# Recognizing an acidic helix and a sheet edge: a nanobody against an OmpA-like domain

A binder at this site must satisfy several kinds of chemistry at once. A helix lined with carboxylates lies beside a β-sheet with exposed backbone groups and a small nonpolar patch, and any polar group buried on binding needs a partner to replace the water it loses. The target is an OmpA-like domain-containing protein from the Bacteroidota/Chlorobiota group. All structures and outcomes here are computed predictions, plausible but untested by experiment.

Target sequence: MPEVCTTASELSPAFFERNSSTLTEEARSSLEENADILSQCPNLSVRIEGYAAPGERNTASLSEDRSEAAADFYQNHGVPVTRTMTGGQGQVEGMTSKKGGTRQYRRADSIPEREGDGM

Starting nanobody: EVQLVESGGGLVQPGGSLTLSCAASGFTISKFQLAWYRQAPGKKRELVAGISKRGRADYMDSVKGRFTISRDNAKNSVYLQMNSLRAEDTAVYYCAAMRSLLGGIEDYWGQGTLVTVSS

Structure prediction before any mutation:
């Protein structure tokens, strides 16, 4: 049994360009590493939270589209729909930047969940 | 009031077919992943089929090729076509709508519809 399946607490986030939900090369590389872990661990599901930076447009739908972009990637790389769950969280709370410029807030987070975990 | 209401369960002979329907009220399903679960007496509830917001479907192995999940966002409904039914498909079937929210899962569940496959 791979130890990563019992101790994994984080997967790599995917980052996006301003006002975009298109996967960059860097985002695809991160998601590919995540998908490899998820494929080794059939007992893991992934909850995907999309976010938008302050100053981006249509932040509710943009964040949703980011979560869906990551899910689509996983599903094309061997992670079934039943092991992915998505949601857009809108603009990151507590931020005041008007430029939409801080890359670290333009993202989709992948949160691993084990069968029976958390519920 | 948010509700999911299943219908279409009943008694059917082995090899028969049923269509389950699930109608949502109080929210729109377009922002949710949808799933059918089932629970047989004395057994753990199990995921039968799921369908993404964009219509991609996946199934548990034992129902692949026999069951088809579909969604109709215009009618605010999700369906499970069940063909070639077997005794082991006997269970209460639940419809669920799910999405990721900050820190957790927002989910809604129906009360279930009984499917009995018996000669």
């Amino acid at each position: 049994m791979p130890e990563v399946c019992t101790t994994a607490s984080e997967l790599s986030p995917a980052f996006f360009e301003r006002n975009s939900s298109t996967l960059t090369e860097e985002a695809r590389s991160s998601l590919e590493e995540n998908a490899d872990i998820l494929s080794q661990c059939p007992n893991l599901s992934v909850r995907i939270e999309g976010y938008a930076a302050p100053g981006e447009r249509n932040t509710a739908s943009l964040s949703e589209d980011r979560s869906e972009a990551a899910a689509d990637f996983y599903q094309n790389h061997g992670v079934p729909v039943t092991r992915t769950m998505t949601g857009g969280q809108g603009q990151v709370e507590g931020m005041t930047s008007k430029k939409g410029g801080t890359r670290q807030y333009r993202r989709a987070d992948s949160i691993p969940e084990r069968e029976g975990d958390g519920m | 009031e948010v509700q999911l209401v299943e219908s279409g369960g009943g008694l059917v002979q082995p090899g028969g077919s049923l269509t389950l329907s699930c109608a949502a009220s109080g929210f729109t399903i377009s922002k949710f992943q949808l799933a059918w679960y089932r629970q047989a007496p004395g057994k753990k509830r199990e995921l039968v089929a799921g369908i993404s917001k964009r219509g991609r479907a996946d199934y548990m192995d034992s129902v692949k090729g026999r069951f088809t999940i579909s969604r109709d966002n215009a009618k605010n409904s999700v369906y499970l076509q069940m063909n070639s039914l077997r005794a082991e498909d006997t269970a209460v079937y639940y419809c669920a709508a799910m999405r990721s929210l900050l820190g957790g899962i927002e989910d809604y569940w129906g009360q279930g519809t009984l499917v009995t496959v018996s000669s």

Residues are numbered sequentially along each chain, without an antibody scheme. Initially, the binder's CDR2 loop faces the helix and target Val81, while CDR1 and CDR3 meet the strand around target Met85. Each round alters the incumbent, the best binder so far.

## Round 1: Positions 31 and 102

Changing lysine 31 to arginine and leucine 102 to arginine has a positive predicted effect. Lys31 has no stable partner, whereas Arg31 grazes target Ala60 and Glu64. Arg102 keeps the backbone hydrogen bond to target Gln89 and adds packing against target Glu49. Nearby, binder Ser100 and Leu101 gain hydrogen bonds to target Ile48 and Arg47, respectively. Arginine plausibly suits both acidic surroundings, though neither change is isolated. Both are carried forward.

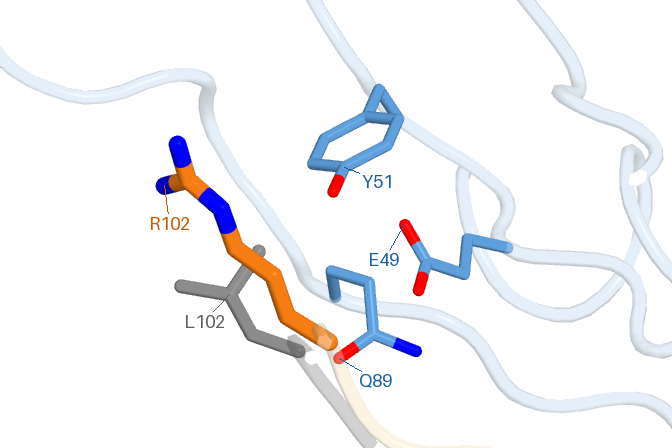
Leucine 102 to arginine, with the old side chain gray, the new one orange, and target Glu49, Tyr51 and Gln89 blue. These views use one predicted model apiece and draw its polar contacts as dashes; some don't hold up in repeat predictions, and the text doesn't count them.

## Round 2: Positions 102 and 103

With arginine 102 to lysine and glycine 103 to serine, the design ranks far worse. Lysine preserves the charge but not the packing against target Glu49, and serine loses glycine's backbone hydrogen bond to that residue. Binder Ser100 also releases target Ile48, suggesting a disturbed loop. The incumbent stays.

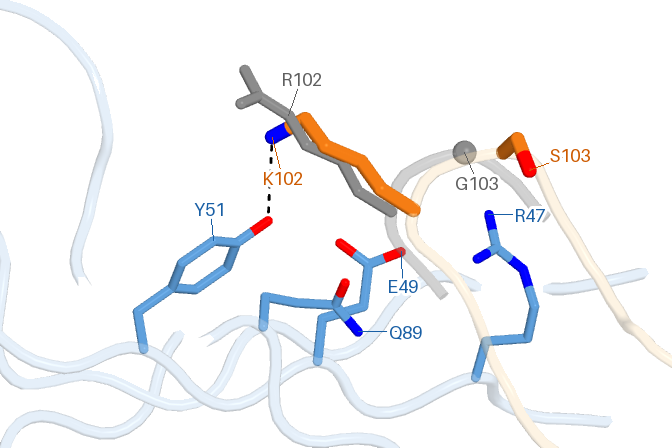
Arginine 102 to lysine and glycine 103 to serine, beside target Arg47, Glu49, Tyr51 and Gln89.

## Round 3: Positions 33 and 54

Together, glutamine 33 to asparagine and arginine 54 to threonine are predicted to be severely damaging. In the incumbent, Gln33 hydrogen-bonds to the backbone of target Thr84 and Thr86, and Arg54 forms a salt bridge with target Asp72. Shortening both may weaken the hold on strand and helix at once, but the variant cannot be placed reliably and is dropped.

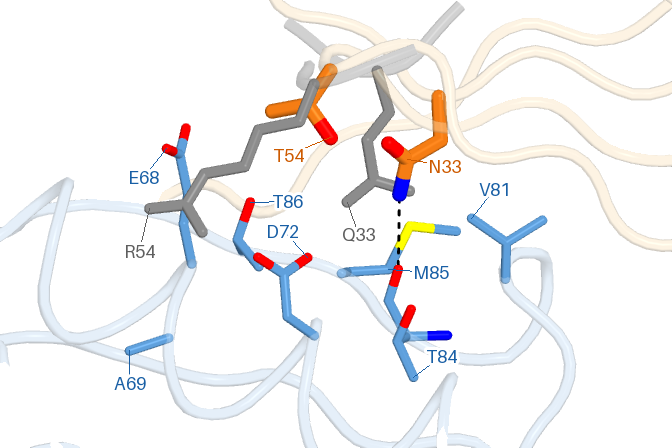
Glutamine 33 to asparagine and arginine 54 to threonine, with target Glu68, Asp72, Thr84 and Thr86.

## Round 4: Positions 52 and 58

Serine 52 to threonine, paired with aspartate 58 to glutamate, sends computed binding sharply down. Both larger residues keep their predecessors' contacts around target Val81. Elsewhere, polar contacts form with target Thr86 and Asp65, while binder Arg102 leaves target Glu49. These shifts do not explain so large a loss. Neither change is kept.

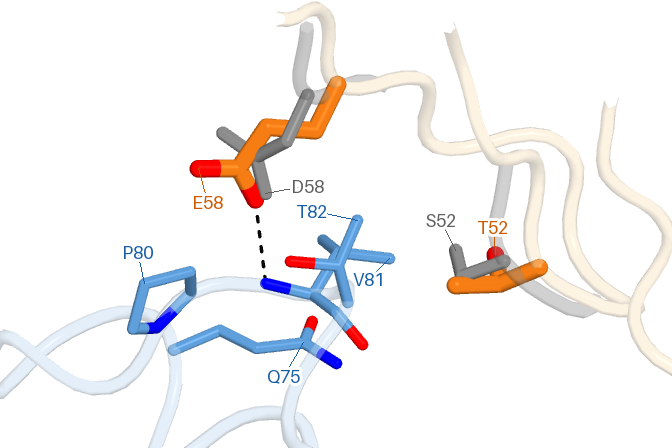
Aspartate 58 to glutamate and serine 52 to threonine, near target Gln75, Pro80, Val81 and Thr82.

## Round 5: Positions 33 and 52

Combining glutamine 33 to isoleucine with serine 52 to methionine is predicted to be strongly deleterious. The original residues lie against target Met85 and Val81, respectively, where a branched or longer replacement may fit poorly. No trustworthy arrangement of the complex emerges to check this, and the incumbent stands.

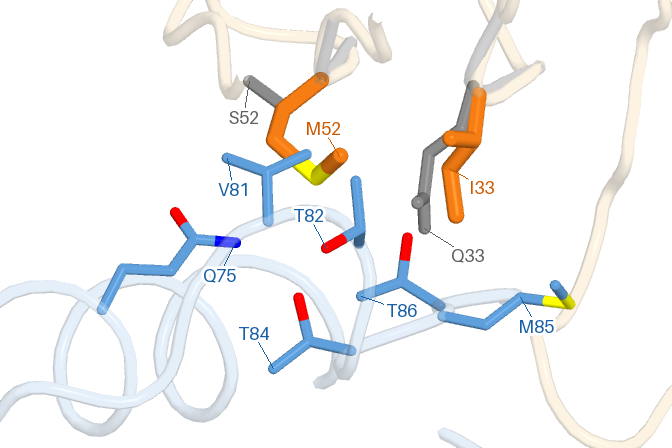
Glutamine 33 to isoleucine and serine 52 to methionine, overlaid on the incumbent's pose near target Val81, Thr84, Met85 and Thr86.

## Round 6: Positions 58 and 100

The variant with aspartate 58 to leucine and serine 100 to alanine ranks worse. Leu58 covers target Pro80, Val81 and Thr82 but loses the hydrogen bond to the Val81 backbone. Ala100 likewise gives up a bond to the backbone of target Ile48, and binder Arg56 and Arg102 lose some packing. Either change could be responsible, and the pair is set aside.

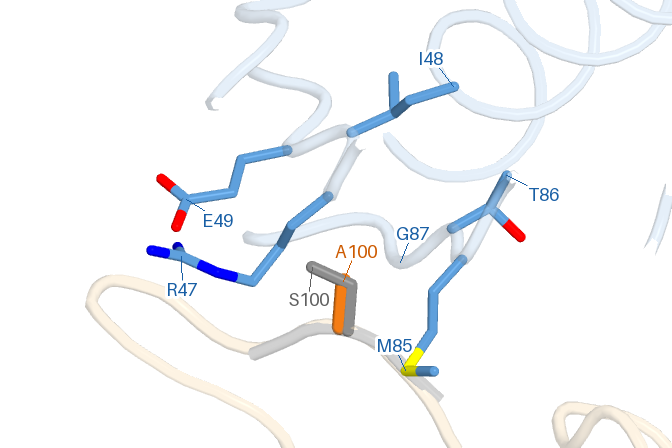
Serine 100 to alanine, among target Arg47, Ile48, Met85 and Thr86.

## Round 7: Position 54

For arginine 54 to threonine alone, the predicted effect is negative. Arginine lies along target Glu68 and pairs with target Asp72, whereas the short, neutral threonine only brushes them. Lost charge pairing is the likely cost, so Arg54 stays. The steeper fall in round 3 suggests that binder Asn33 adds harm there.

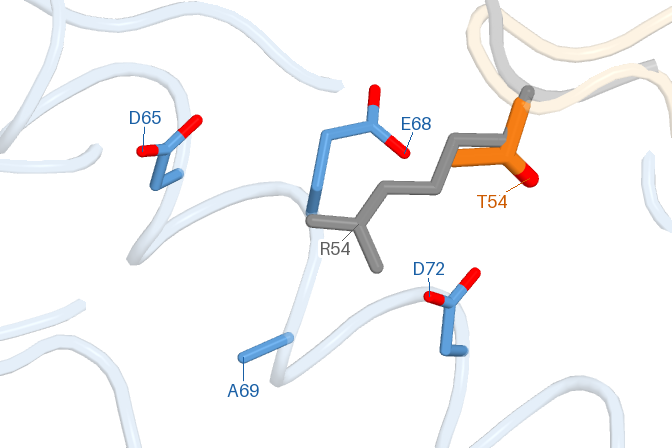
Arginine 54 to threonine, facing target Asp65, Glu68, Ala69 and Asp72.

## Round 8: Positions 56 and 102

On changing arginine 56 to histidine and arginine 102 to tyrosine, computed binding goes down steeply. Arg56 hydrogen-bonds to target Asn76 and the backbone of target Gln75, while His56 only skims the surface. Tyr102 loses the packing against target Glu49, and the two CDR3 hydrogen bonds gained in round 1 disappear. The rings may lack arginine's flexible reach, and both are rejected.

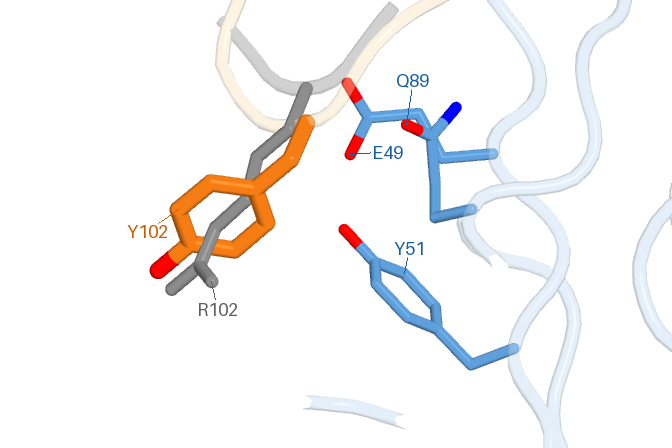
Arginine 102 to tyrosine, beside target Glu49, Tyr51 and Gln89.

## Round 9: Position 100

By itself, serine 100 to alanine is predicted to be advantageous. The bond to target Ile48 goes, but alanine still nestles against target Arg47, Met85 and Thr86 and keeps its backbone bonds to target Thr86 and Gln89. Burying serine's hydroxyl may cost more than its hydrogen bond repays. Ala100 joins the incumbent, and binder Leu58 becomes the likely liability in round 6.

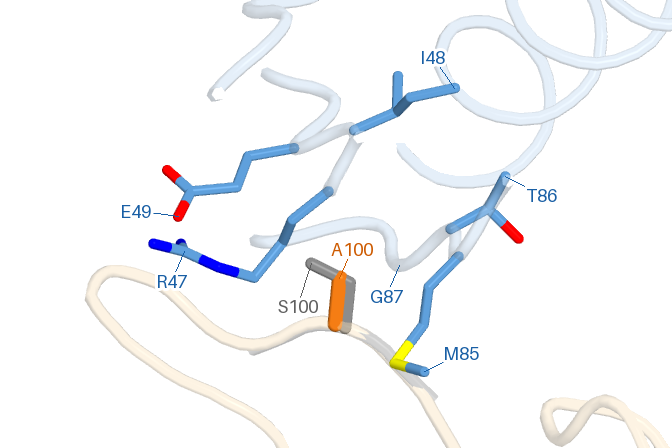
Serine 100 to alanine, with target Arg47, Ile48, Glu49, Met85, Thr86 and Gly87.

## Round 10: Positions 102 and 104

Returning arginine 102 to leucine while changing glycine 104 to isoleucine gives a design that ranks worse. Leu102 no longer rests on target Glu49, and Ile104, despite its bulk, makes only glancing contact with target Arg47. That arginine gains packing from binder Ile105 but loses its bond to binder Leu101. Nonpolar bulk seems a poor match for this charged stretch, and the incumbent remains.

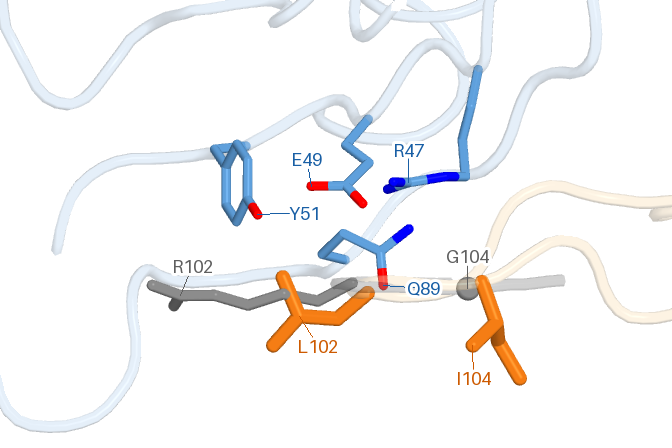
Arginine 102 to leucine and glycine 104 to isoleucine, near target Arg47, Glu49, Tyr51 and Gln89.

## Round 11: Position 52

Changing serine 52 to tyrosine has a strongly negative predicted effect. Serine touches only target Val81; tyrosine also reaches target Ala71 and hydrogen-bonds to target Thr84, and neighbouring residues gain bonds too. However, binder Lys53 loses its salt bridge to target Glu68 and its bonds to target Thr86. The ring apparently displaces interactions worth more than those it adds, so Ser52 stays.

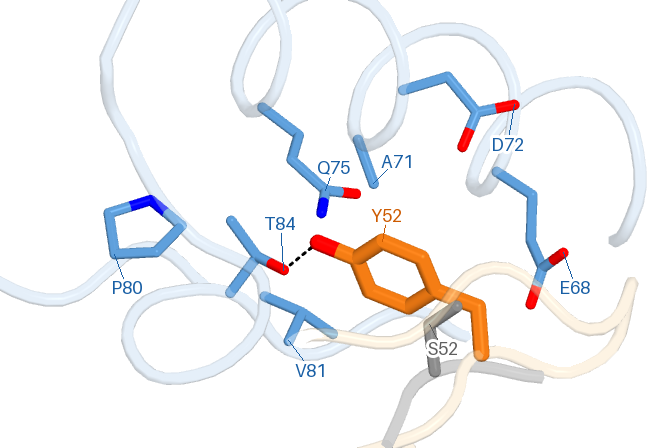
Serine 52 to tyrosine, among target Glu68, Ala71, Val81 and Thr84.

## Round 12: Position 103

Glycine 103 to glutamate is predicted to be deleterious. The backbone bond to target Glu49 survives, so the contacts offer no explanation. Repulsion between carboxylates or the loss of glycine's conformational freedom may be responsible. Gly103 is retained.

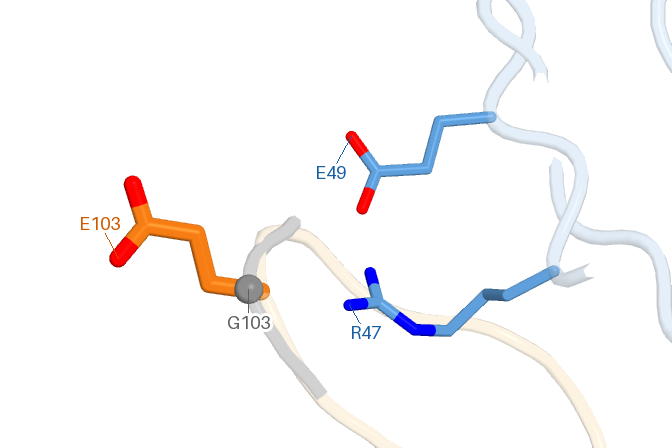
Glycine 103 to glutamate, beside target Arg47 and Glu49.

## Round 13: Position 33

Glutamine 33 to leucine is predicted to be neutral. Leucine forfeits the bonds to the backbone of target Thr84 and Thr86 and sits loosely near target Met85, while binder Lys53 and Ala100 also lose strand contacts. New interactions of binder Arg54 with target Glu68 and binder Arg102 with target Tyr51 may compensate. Glutamine's bonds thus appear dispensable, but with no gain the incumbent keeps Gln33.

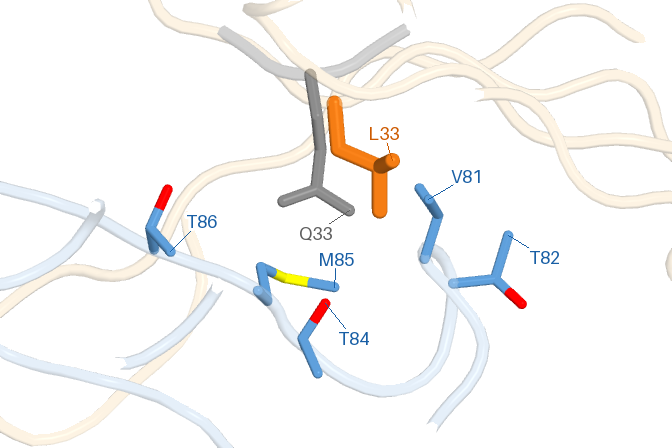
Glutamine 33 to leucine, facing target Val81, Thr82, Thr84, Met85 and Thr86.

## Round 14: Positions 58 and 102

With aspartate 58 to tyrosine and arginine 102 to glutamine, the binder ranks far worse. In the incumbent, Asp58 fits against target Pro80 and Val81, and Arg102 against target Glu49. A large ring might crowd the target loop, but the variant's placement is too uncertain to assign a cause. It is discarded.

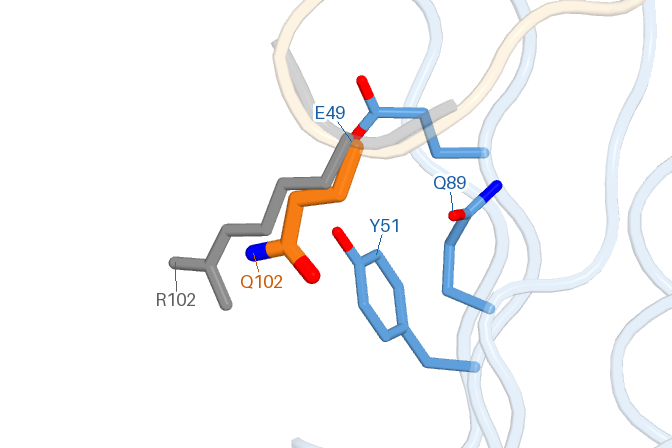
Arginine 102 to glutamine, superimposed on the incumbent's pose beside target Glu49, Tyr51 and Gln89.

## Round 15: Positions 98 and 107

When methionine 98 to alanine accompanies aspartate 107 to threonine, computed binding goes up. Ala98 still touches target Met85, and neither residue at binder position 107 has a lasting target contact. Binder Arg102 gains a hydrogen bond to target Tyr51, and binder Ile105 gains packing against target Arg47. Less bulk may let CDR3 settle, or less negative charge may suit the acidic target. Both changes are carried forward.

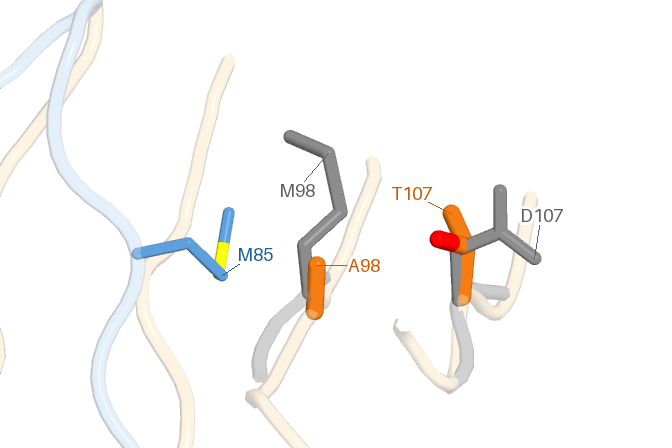
Methionine 98 to alanine and aspartate 107 to threonine, with target Met85.

## Round 16: Positions 31 and 53

Arginine 31 to phenylalanine and lysine 53 to tyrosine are jointly predicted to be highly damaging. Phe31 rests against target Glu64, replacing the incumbent's hydrogen bond to target Ser61. Tyr53 bonds to target Asp65 but lacks lysine's salt bridges to target Glu64 and Glu68 and its bonds to target Thr86. Removing two cations beside the acidic helix probably outweighs a new salt bridge from binder Arg99 to target Glu64. The incumbent holds.

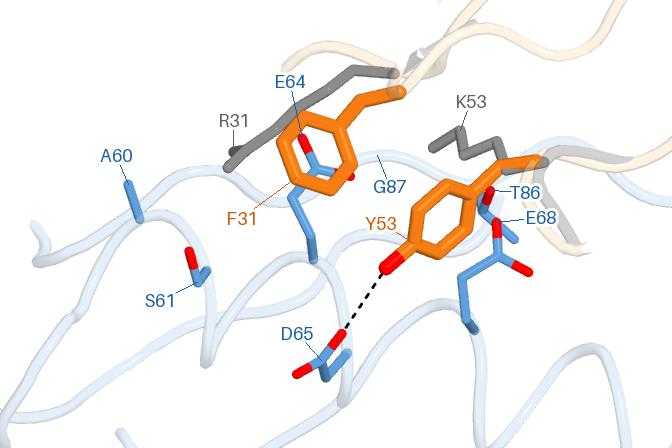
Lysine 53 to tyrosine and arginine 31 to phenylalanine, near target Ser61, Glu64, Asp65, Glu68 and Thr86.

## Round 17: Positions 102 and 103

For arginine 102 to glutamine with glycine 103 to alanine, the predicted effect is negative. Gln102 keeps the bonds to target Tyr51 and Gln89 and touches target Glu49, but Ala103 loses the backbone bond to that glutamate. The cost could lie in the missing charge or a more constrained loop. Neither change is adopted.

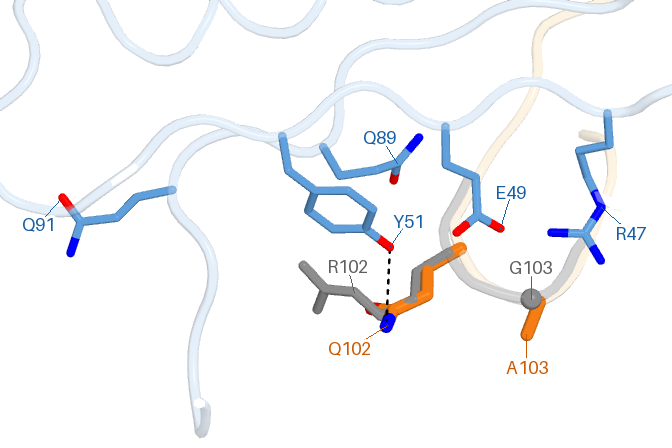
Arginine 102 to glutamine and glycine 103 to alanine, beside target Arg47, Glu49, Tyr51 and Gln89.

## What the site asks of a binder

The best design overall comes from round 15. With Arg31, Ala98, Ala100, Arg102 and Thr107, it ranks far better than the starting nanobody, and its interface is modelled with confidence.

Final nanobody: EVQLVESGGGLVQPGGSLTLSCAASGFTISRFQLAWYRQAPGKKRELVAGISKRGRADYMDSVKGRFTISRDNAKNSVYLQMNSLRAEDTAVYYCAAARALRGGIETYWGQGTLVTVSS

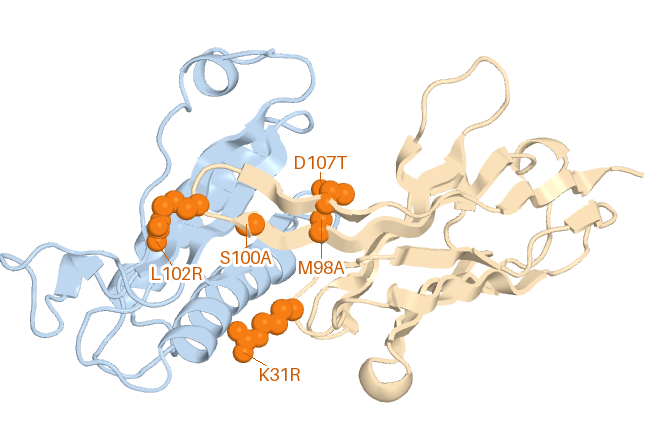
The whole final complex, with the target pale blue, the binder pale orange, and side chains that differ from the start as orange spheres.

Along the helix, the predictions favor long, positively charged side chains: binder Lys53 for target Glu64 and Glu68, binder Arg54 for target Asp72, and binder Arg56 for target Gln75 and Asn76. Of these, only Arg54 is tested alone.

Along the sheet, they favor small residues that bond through the backbone, namely binder Ala100 and Gly103, together with binder Arg102 near target Glu49 and Tyr51. Binder Ala98 and Ile105 cover target Met85, although Ala98 and Thr107 are supported only as a pair, as are Arg31 and Arg102. Binder position 33 accepts glutamine or leucine.

Around target Val81, the predictions favor the binder's compact, polar Ser52 and Asp58. They argue against enlarging either, giving position 103 a side chain, or removing the cations that face the helix. Extra contacts are no guarantee of better computed binding, especially when they displace existing ones.